Substitutions in an antibody Fv against a DUF4406 domain-containing protein

The target was a bacterial DUF4406 domain-containing protein, with the sequence: MKVYLAGPMTGYVGHNFPAFNYAAKVLRDRGFEVINPAELVEDPTKPWEYYMRRDIPLLCECEAIALLPGWTESRGADLEDSIANALGMPEIIVSDYVAPIDQHNIHGKKEPING

The starting Fv, its heavy (H:) and light (L:) chains each numbered sequentially, was: VH: EVQLVESGGGLVQPGGSLRLSCAASGFTISDYSIHWVRQAPGKGLEWVASIRPSWGRTYYADSVKGRFTISADTSKNTAYLQMNSLRAEDTAVYYCARVDVVDVIPFMGYWGQGTLVTVSS VL: DIQMTQSPSSLSASVGDRVTITCRASQSIYDALAWYQQKPGKAPKLLIYSASTLQSGVPSRFSGSRSGTDFTLTISSLQPEDFATYYCQQSEKRPPTFGQGTKVEIK

Here is the predicted structure of the unmutated complex.
């Protein structure tokens, strides 16, 4: 099954890439083919619209969307989930595939807010 | 200071409509998810709906889907709950709440005082 | 939907008592649990978020903990102002869901 990995990046330590990469490994070890946007690193100065235009076609090539913790509070992941739902793609909850002792690996940390 | 103030509750007959308002101050509602949570008399808390105004995304509990519409007017810093086809089981105090997020974990950090909706013949 | 089973439904205790309220999730929710206090005729107020982190301004006699899918709110020394109903709420999966509540009465 080919799955698209969605979750928060903006405002997280390391753009939450460690959580994305860990989730991709867990899902691939289970036999999923994973499209992981974190592995498609380009210019981090590009606007949100640039990455959405790149990533929506990749989502459409997948059979399911895989959701990281915090996706409900991510603009990109929320939009990707709404597209997936409109296309009839099933949802995969990444936390269901991670053992309780390892859950911290997919629960990202926000950068401190100044002032 | 962060404040949320609900208004628009009242007595309405079954099948009727009401619009609730959630006026926010001390923050910009477009930056947060705003949720409606209701509490029937003597009962617990039940989530009803949510909106992220800057994203234009809305979500509803199955019990209200198709009857209720959540919206926001960012120029008035106010969220709304349009309630149509009201039923007796919709009788409740309706609260609005701002969701805050720490380390991908959301929680309802601030609540309004509530507004009572009574649906009765 | 994730069900949150809260116990007890009510309790009576004296000022100074240690009070423990539990909440069990029907599946793993990690630390995505909040505790709210609601006094009669008032809105809920956040006490604890992320299972164990005390909200600013909340007295240190309140604490939260997790063991697997079991969550505990503890009031180490009950005060008269702690008369209220307490709710847990999970936020790991949509929709957010609440426990049934625990009414704490002061003898």
């Amino acid at each position: 099954m080919k799955v698209y990995l969605a979750g928060p990046m903006t405002g997280y330590v390391g753009h939450n890439f460690p959580a994305f990469n860990y989730a991709a490994k867990v899902l691939r070890d289970r036999g999923f083919e994973v499209i992981n946007p974190a592995e498609l690193v380009e210019d981090p100065t590009k606007p949100w619209e640039y990455y959405m235009r790149r990533d929506i076609p990749l989502l459409c090539e997948c059979e399911a969307i895989a959701l990281l913790p915090g996706w409900t509070e991510s603009r990109g992941a929320d939009l990707e989930d709404s597209i997936a739902n409109a296309l009839g793609m099933p949802e995969i909850i990444v936390s269901d595939y991670v053992a309780p002792i390892d859950q911290h690996n997919i629960h990202g940390k926000k950068e401190p807010i100044n002032g | 200071e962060v404040q949320l103030v609900e208004s628009g509750g009242g007595l309405v007959q079954p099948g009727g409509s009401l619009r609730l308002s959630c006026a926010a101050s001390g923050f910009t509602i477009s930056d947060y998810s705003i949720h409606w949570v209701r509490q029937a008399p003597g009962k617990g808390l039940e989530w009803v709906a949510s909106i992220r105004p800057s994203w234009g995304r809305t979500y509803y509990a199955d019990s209200v889907k198709g009857r209720f519409t959540i919206s926001a007017d960012t120029s008035k810093n106010t969220a709304y709950l349009q309630m149509n086809s009201l039923r007796a089981e919709d009788t409740a105090v309706y609260y609005c709440a701002r969701v805050d997020v720490v380390d991908v974990i959301p929680f309802m950090g601030y609540w309004g005082q509530g507004t009572l909706v009574t649906v009765s013949s | 939907d994730i069900q949150m089973t809260q116990s007890p439904s009510s309790l009576s205790a004296s000022v100074g008592d240690r009070v423990t309220i539990t909440c069990r999730a029907s599946q793993s929710i990690y630390d995505a649990l909040a505790w709210y206090q609601q006094k009669p005729g008032k809105a809920p107020k956040l006490l604890i978020y992320s299972a164990s982190t005390l909200q600013s301004g909340v007295p240190s006699r309140f604490s939260g903990s997790r063991s697997g899918t079991d969550f505990t709110l503890t009031i180490s020394s009950l005060q008269p102002e702690d008369f209220a109903t307490y709710y847990c709420q999970q936020s790991e999966k949509r929709p957010p869901t609440f426990g049934q509540g625990t009414k704490v009465e002061i003898k």

All structures and effects on binding described here were inferred by computation, and none was observed in an experiment.

Candidate 1. H:I105Y, in CDR-H3, left the design about as likely to bind, by the model, as the starting Fv, which served as the reference. The isoleucine had no consistent contact with the target, whereas the tyrosine lay against target P69 and H107 and hydrogen-bonded to H107. Nearby, H:D103 lost its packing against target K109, which may have offset the gain. The substitution was not kept.

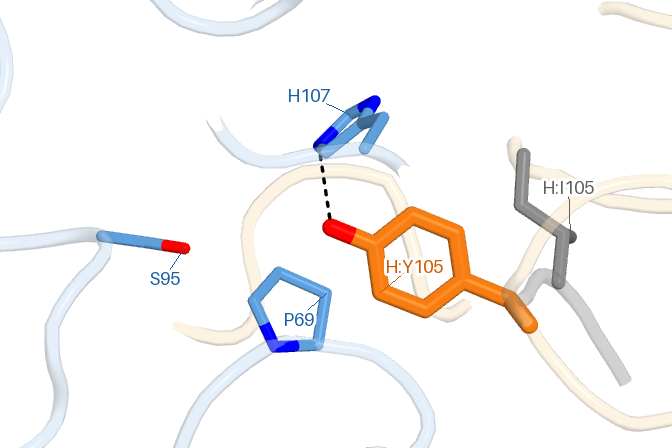
H:I105Y, with the old side chain in gray, the new one in orange and target P69, S95 and H107 in blue. Each close-up shows one of several predicted models, with close polar atoms joined by dashes; the text counts only contacts that most of the models share.

Candidate 2. L:E92R, in CDR-L3, was expected to give a weaker binder. The glutamate had only grazed target P69 and S95, while the arginine reached I93 and formed a salt bridge with D96. The added contacts did not explain the decline, although a long, charged side chain may have been costly to accommodate beside nonpolar residues. The reference stood.

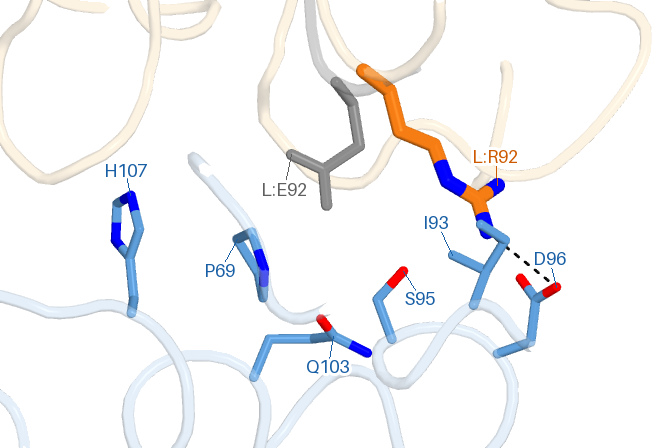
L:E92R, shown with target P69, I93, S95 and D96.

Candidate 3. With L:R94T, also in CDR-L3, the Fv was less likely to bind, by the model. The arginine had rested on target W71 and T72, but the shorter threonine scarcely reached T72, and H:P106 lost contact with target E73. CDR-H2 gained hydrogen bonds to target D78 and a salt bridge to D81, apparently without making up for the lost packing. L:R94 was retained.

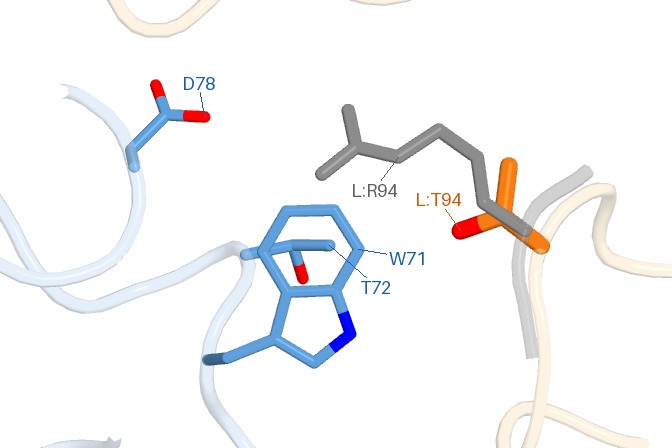
L:R94T beside target W71, T72 and D78.

Candidate 4. H:D103G, in CDR-H3, was expected to make neither a stronger nor a weaker binder. The aspartate had packed against target K109 and hydrogen-bonded to the backbone of K110. Glycine instead made a backbone hydrogen bond to target Y12, while H:W55 lost its packing against target D78. The acidic side chain seemed dispensable, but removing it brought no advantage, and the reference was unchanged.

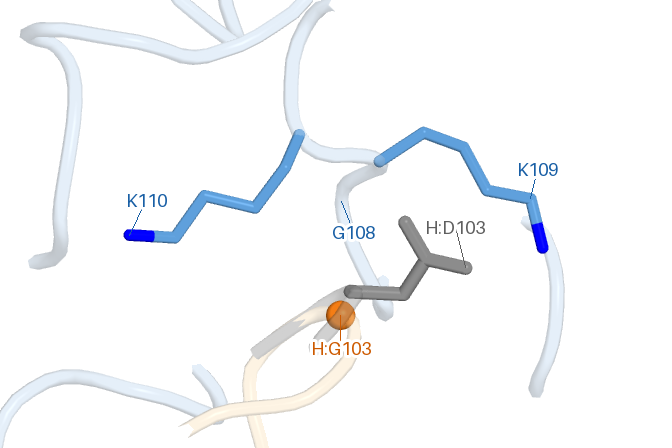
H:D103G with target G108, K109 and K110.

Candidate 5. The modelled likelihood of binding stayed about level after H:V99T in CDR-H3. The valine had been in marginal contact with target E73, and the similarly sized but more polar threonine made no lasting contact. The hydrogen bond from H:S33 to target E73 and the packing of H:D103 against target K109 also disappeared, suggesting that neither was critical. The substitution was dropped.

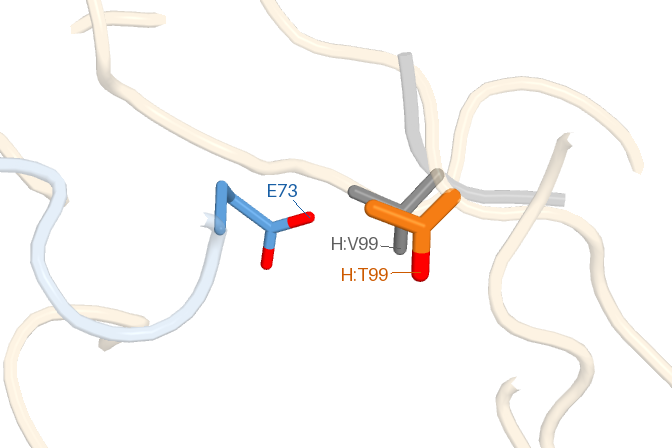
H:V99T near target E73.

Candidate 6. H:D103G and H:V104A together gave a design about as likely to bind as the reference, by the model. H:G103 traded the aspartate's contacts with target K109 and K110 for a backbone hydrogen bond to H107. H:V104 had fitted against target Y12, P69, G70, H107 and G108; the alanine packed only against P69 but made main-chain hydrogen bonds with G70 and G108. H:Y32 also gained contact with target I113, and H:I105 with target H107. These new interactions may have compensated for the smaller side chains. Neither substitution was carried forward.

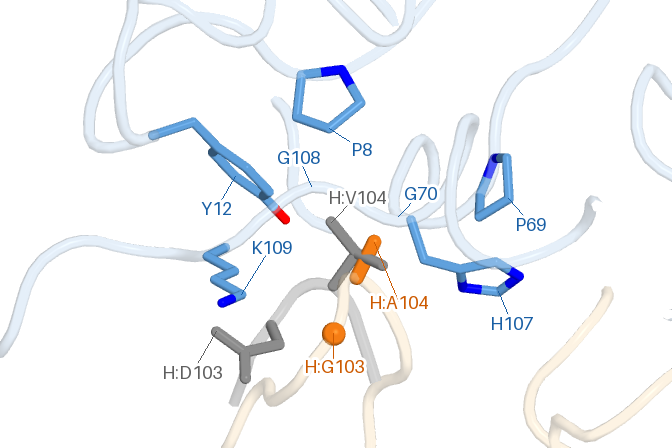
H:D103G and H:V104A among target Y12, P69, G70, H107, G108 and K109.

Candidate 7. L:Y30D, in CDR-L1, was expected to produce a stronger binder and became the new reference. The tyrosine had leaned on target Q103 and H107. The aspartate sat against S95 and H107 and hydrogen-bonded to the histidine, which neighbouring L:D31 now touched as well. A carboxylate can accept a hydrogen bond from a histidine ring, so a short polar side chain plausibly suited this spot better than a bulky aromatic one.

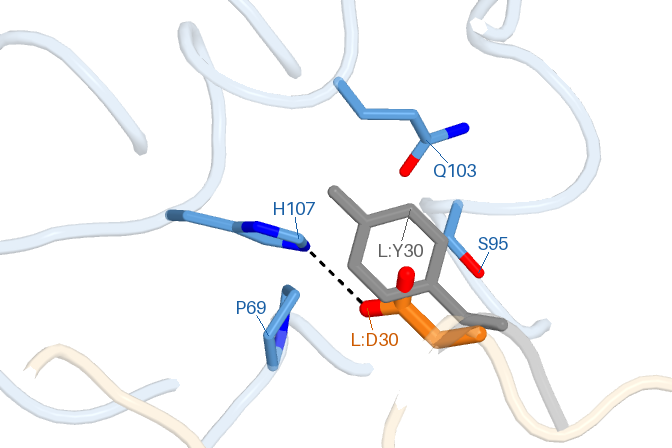
L:Y30D with target P69, S95, Q103 and H107, the old binder superposed on the new pose.

Candidate 8. H:D103E made the design no more or less likely to bind, by the model. In the new reference, the aspartate formed a salt bridge with target K109. Glutamate, one methylene longer, merely brushed H107, G108 and K109, and L:D31 lost its contact with target H107. As with glycine, the result suggested that little depended on this side chain. The aspartate stayed.

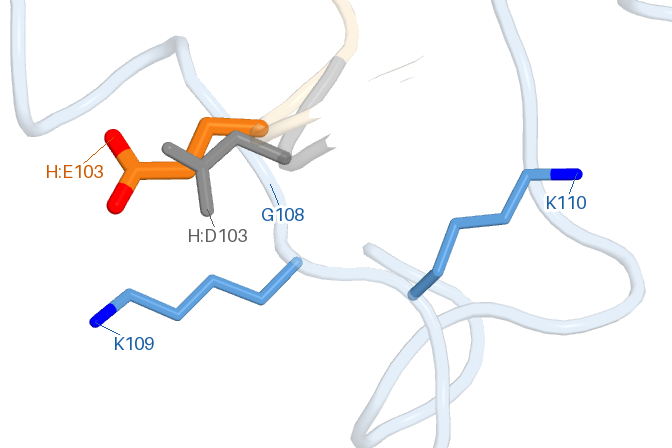
H:D103E alongside target G108, K109 and K110.

Candidate 9. A weaker binder was expected from H:V104T. Like the valine, the threonine packed against target Y12, P69, H107 and G108, and it added a main-chain hydrogen bond with G70 and a hydrogen bond to H107. Contact with target H107 was gained by H:I105 and lost by L:D31. Since threonine resembles valine in shape, and alanine had been tolerated alongside H:D103G, polarity was the likelier problem: burying a hydroxyl can cost more than its hydrogen bond returns. The valine was kept.

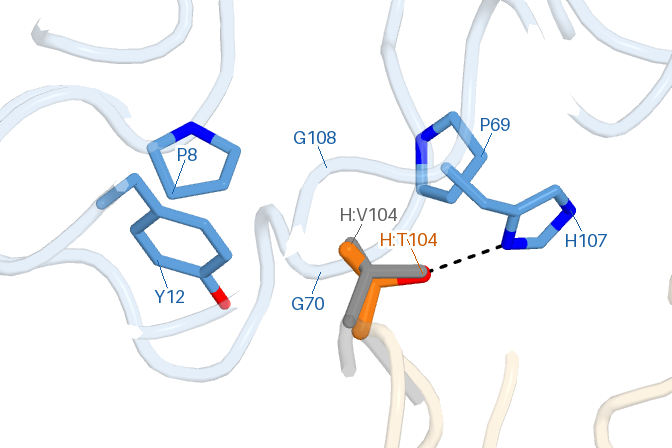
H:V104T amid target P8, Y12, P69, G70, H107 and G108.

Candidate 10. L:E92W made the Fv far more likely to bind, by the model, and this design became the reference. The glutamate had by now been resting against target I93, with a backbone hydrogen bond to W71. Tryptophan preserved that bond and spread across L67, L68, P69, W71 and I93. Packing also appeared between H:I105 and target H107, L:D30 and target P69, and L:K93 and target W71, while H:V99 parted from target E73 and L:D31 from target H107. Given the decline with arginine, the gain probably came from placing a nonpolar residue, instead of a charged one, beside this hydrophobic patch.

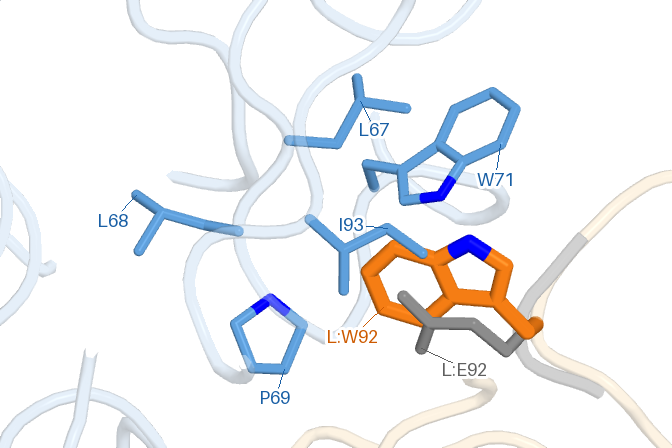
L:E92W with target L67, L68, P69, W71 and I93.

Candidate 11. H:D100E, in CDR-H3, left the expected binding strength essentially unchanged. Neither acid held a contact with the target, so the extra length apparently had nothing to act on. The hydrogen bond from H:S33 to target E73 was again lost without evident cost. The reference remained in place.

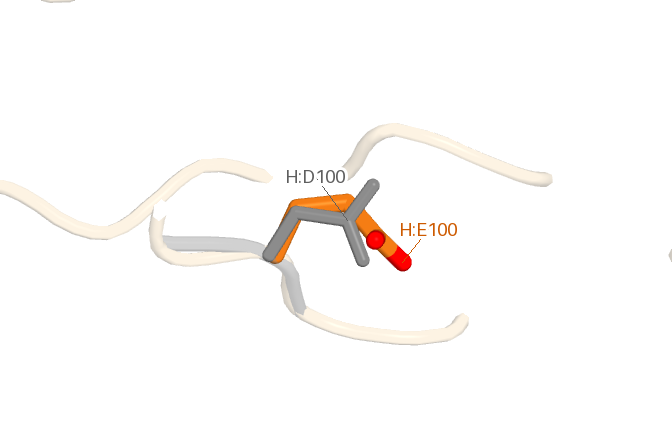
H:D100E, with no target residue near enough to be drawn.

Candidate 12. By the model, the design carrying L:S28P in CDR-L1 was less likely to bind. The serine had hydrogen-bonded to target D96, whereas proline, which has no hydrogen-bond donor, only lay against it. H:I105 also lost contact with target H107. Depriving the carboxylate of a partner was a plausible cause, and proline's constraint on the loop may have added to it. The substitution was discarded.

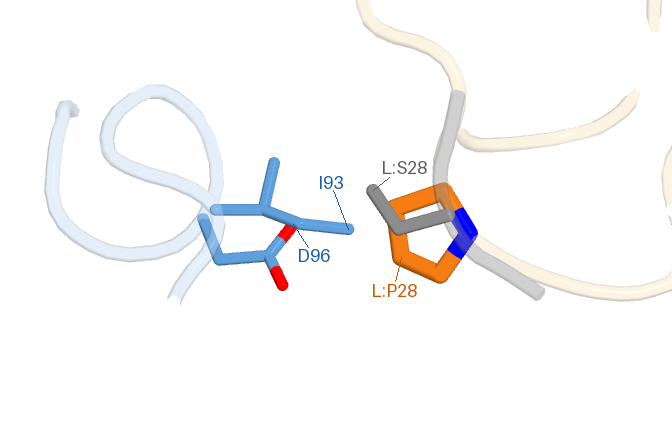
L:S28P next to target I93 and D96.

Candidate 13. L:S28N was expected to yield a binder of about the same strength as the reference. Asparagine maintained the serine's hydrogen bonding to target D96, added a bond to S95 and packed against I93 and D96, while L:D30 lost its packing against target S95. Taken with the proline result, this suggested that a donor for target D96 mattered more than additional contacts. The serine was retained.

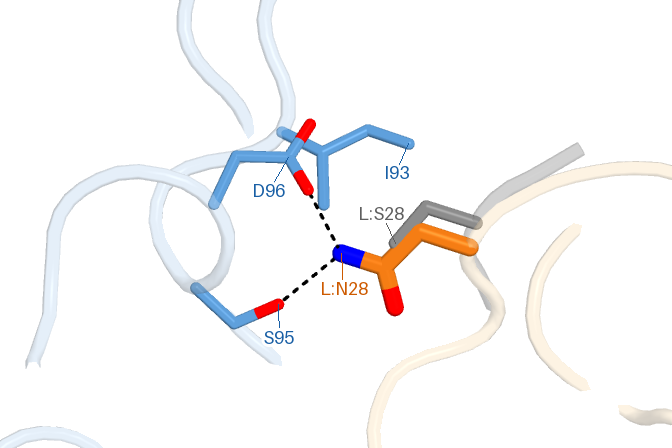
L:S28N with target I93, S95 and D96.

Candidate 14. H:R52L in CDR-H2, combined with L:Q27M in CDR-L1, was expected to give a weaker binder. The arginine's salt bridge with target E73 vanished, and the leucine only skimmed T72. At L:27, glutamine and methionine alike made just a glancing contact with target I93. The lost charge pair was the more probable cause, although neither substitution was tested alone. Both were set aside.

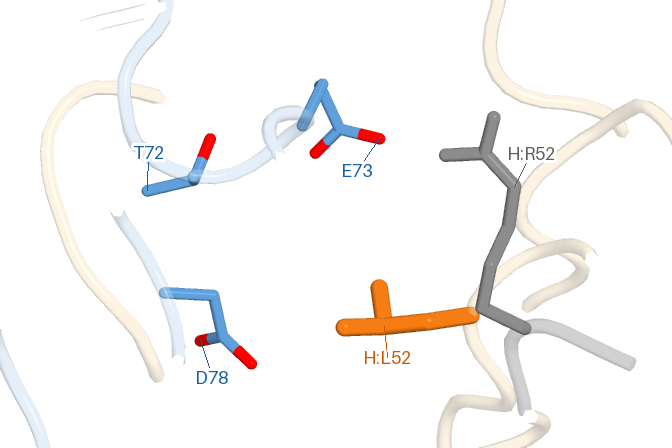
H:R52L near target T72, E73 and D78.

Candidate 15. H:I105Y, paired with L:A32L in CDR-L1, made the design more likely to bind, by the model, and both entered the reference. The isoleucine had been packing against target H107; the tyrosine did so too and added a hydrogen bond. L:A32 had no stable target contact, and the leucine lightly touched P69 and G70. H:D103 gained packing against target K109 and hydrogen bonds with Y12 and the K110 backbone. In exchange, H:S33 lost its bond to target E73, H:V101 its contact with target K110, and L:D30 its contact with target P69. H:I105Y alone had been neutral in the starting Fv, so the gain could have come from the leucine, the pairing or the altered background.

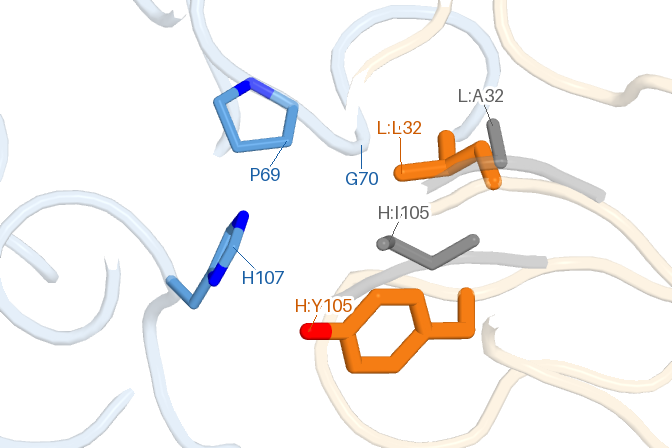
H:I105Y and L:A32L with target P69, G70 and H107.

Candidate 16. After L:W92V, the Fv was expected to bind about as strongly as the reference. Valine kept the backbone hydrogen bond to target W71 but gave up the tryptophan's packing across L67, L68, P69, W71 and I93. Elsewhere, H:Y59 settled against target D78, L:R66 hydrogen-bonded to target Q103, and L:R94 replaced L:K93 against target W71. These shifts may have compensated, or the earlier gain at L:92 may have owed more to removing a charge than to adding a large ring. The tryptophan stayed.

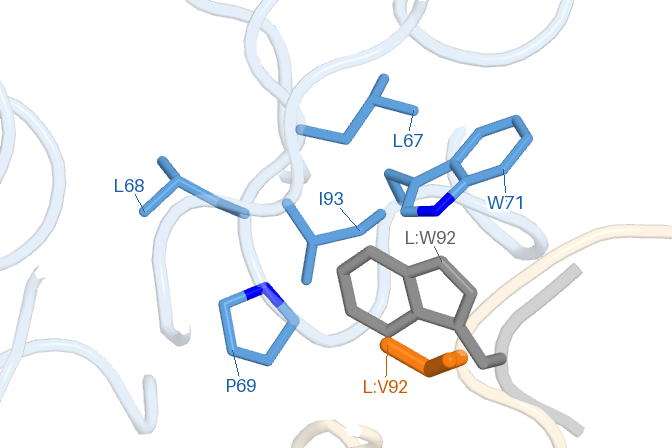
L:W92V beside target L67, L68, P69, W71 and I93.

The best design was candidate 15, which carried H:I105Y, L:Y30D, L:A32L and L:E92W. It was expected to be a far stronger binder than the starting Fv, and its interface was predicted with confidence.

Its sequence was: VH: EVQLVESGGGLVQPGGSLRLSCAASGFTISDYSIHWVRQAPGKGLEWVASIRPSWGRTYYADSVKGRFTISADTSKNTAYLQMNSLRAEDTAVYYCARVDVVDVYPFMGYWGQGTLVTVSS VL: DIQMTQSPSSLSASVGDRVTITCRASQSIDDLLAWYQQKPGKAPKLLIYSASTLQSGVPSRFSGSRSGTDFTLTISSLQPEDFATYYCQQSWKRPPTFGQGTKVEIK

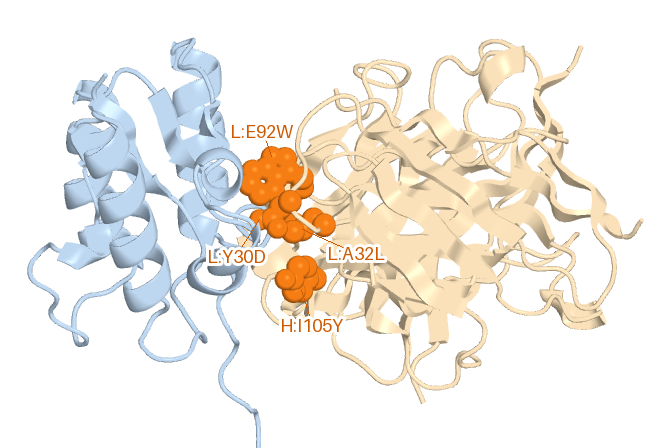
The whole final complex, with the target in pale blue, the binder in pale orange and the side chains that differ from the start as orange spheres.

Against this target, the predictions favored a nonpolar residue at L:92, beside the patch formed by target L67, L68, P69, W71 and I93. Tryptophan and valine fared similarly there, while glutamate and arginine were disfavored. Around target H107, they favored a short hydrogen-bond acceptor at L:30 and the combination of H:Y105 with L:L32. A compact nonpolar side chain suited H:104, and a donor such as serine or asparagine suited L:28, opposite target D96.

Target E73 and D78 were met in the final model by the positive charges of H:R52, H:R57 and L:R94, with H:W55, H:V101 and H:P106 packing against E73 and H:Y59 hydrogen-bonding to D78. Of these, only H:R52 and L:R94 were varied, and the predictions favored keeping both, although H:R52 was changed only as part of a pair. They also argued against threonine at H:104 and proline at L:28, and were indifferent to the substitutions tried at H:99, H:100 and H:103. Overall, they favored matching each side chain's charge and polarity to its patch of the target over simply adding contacts.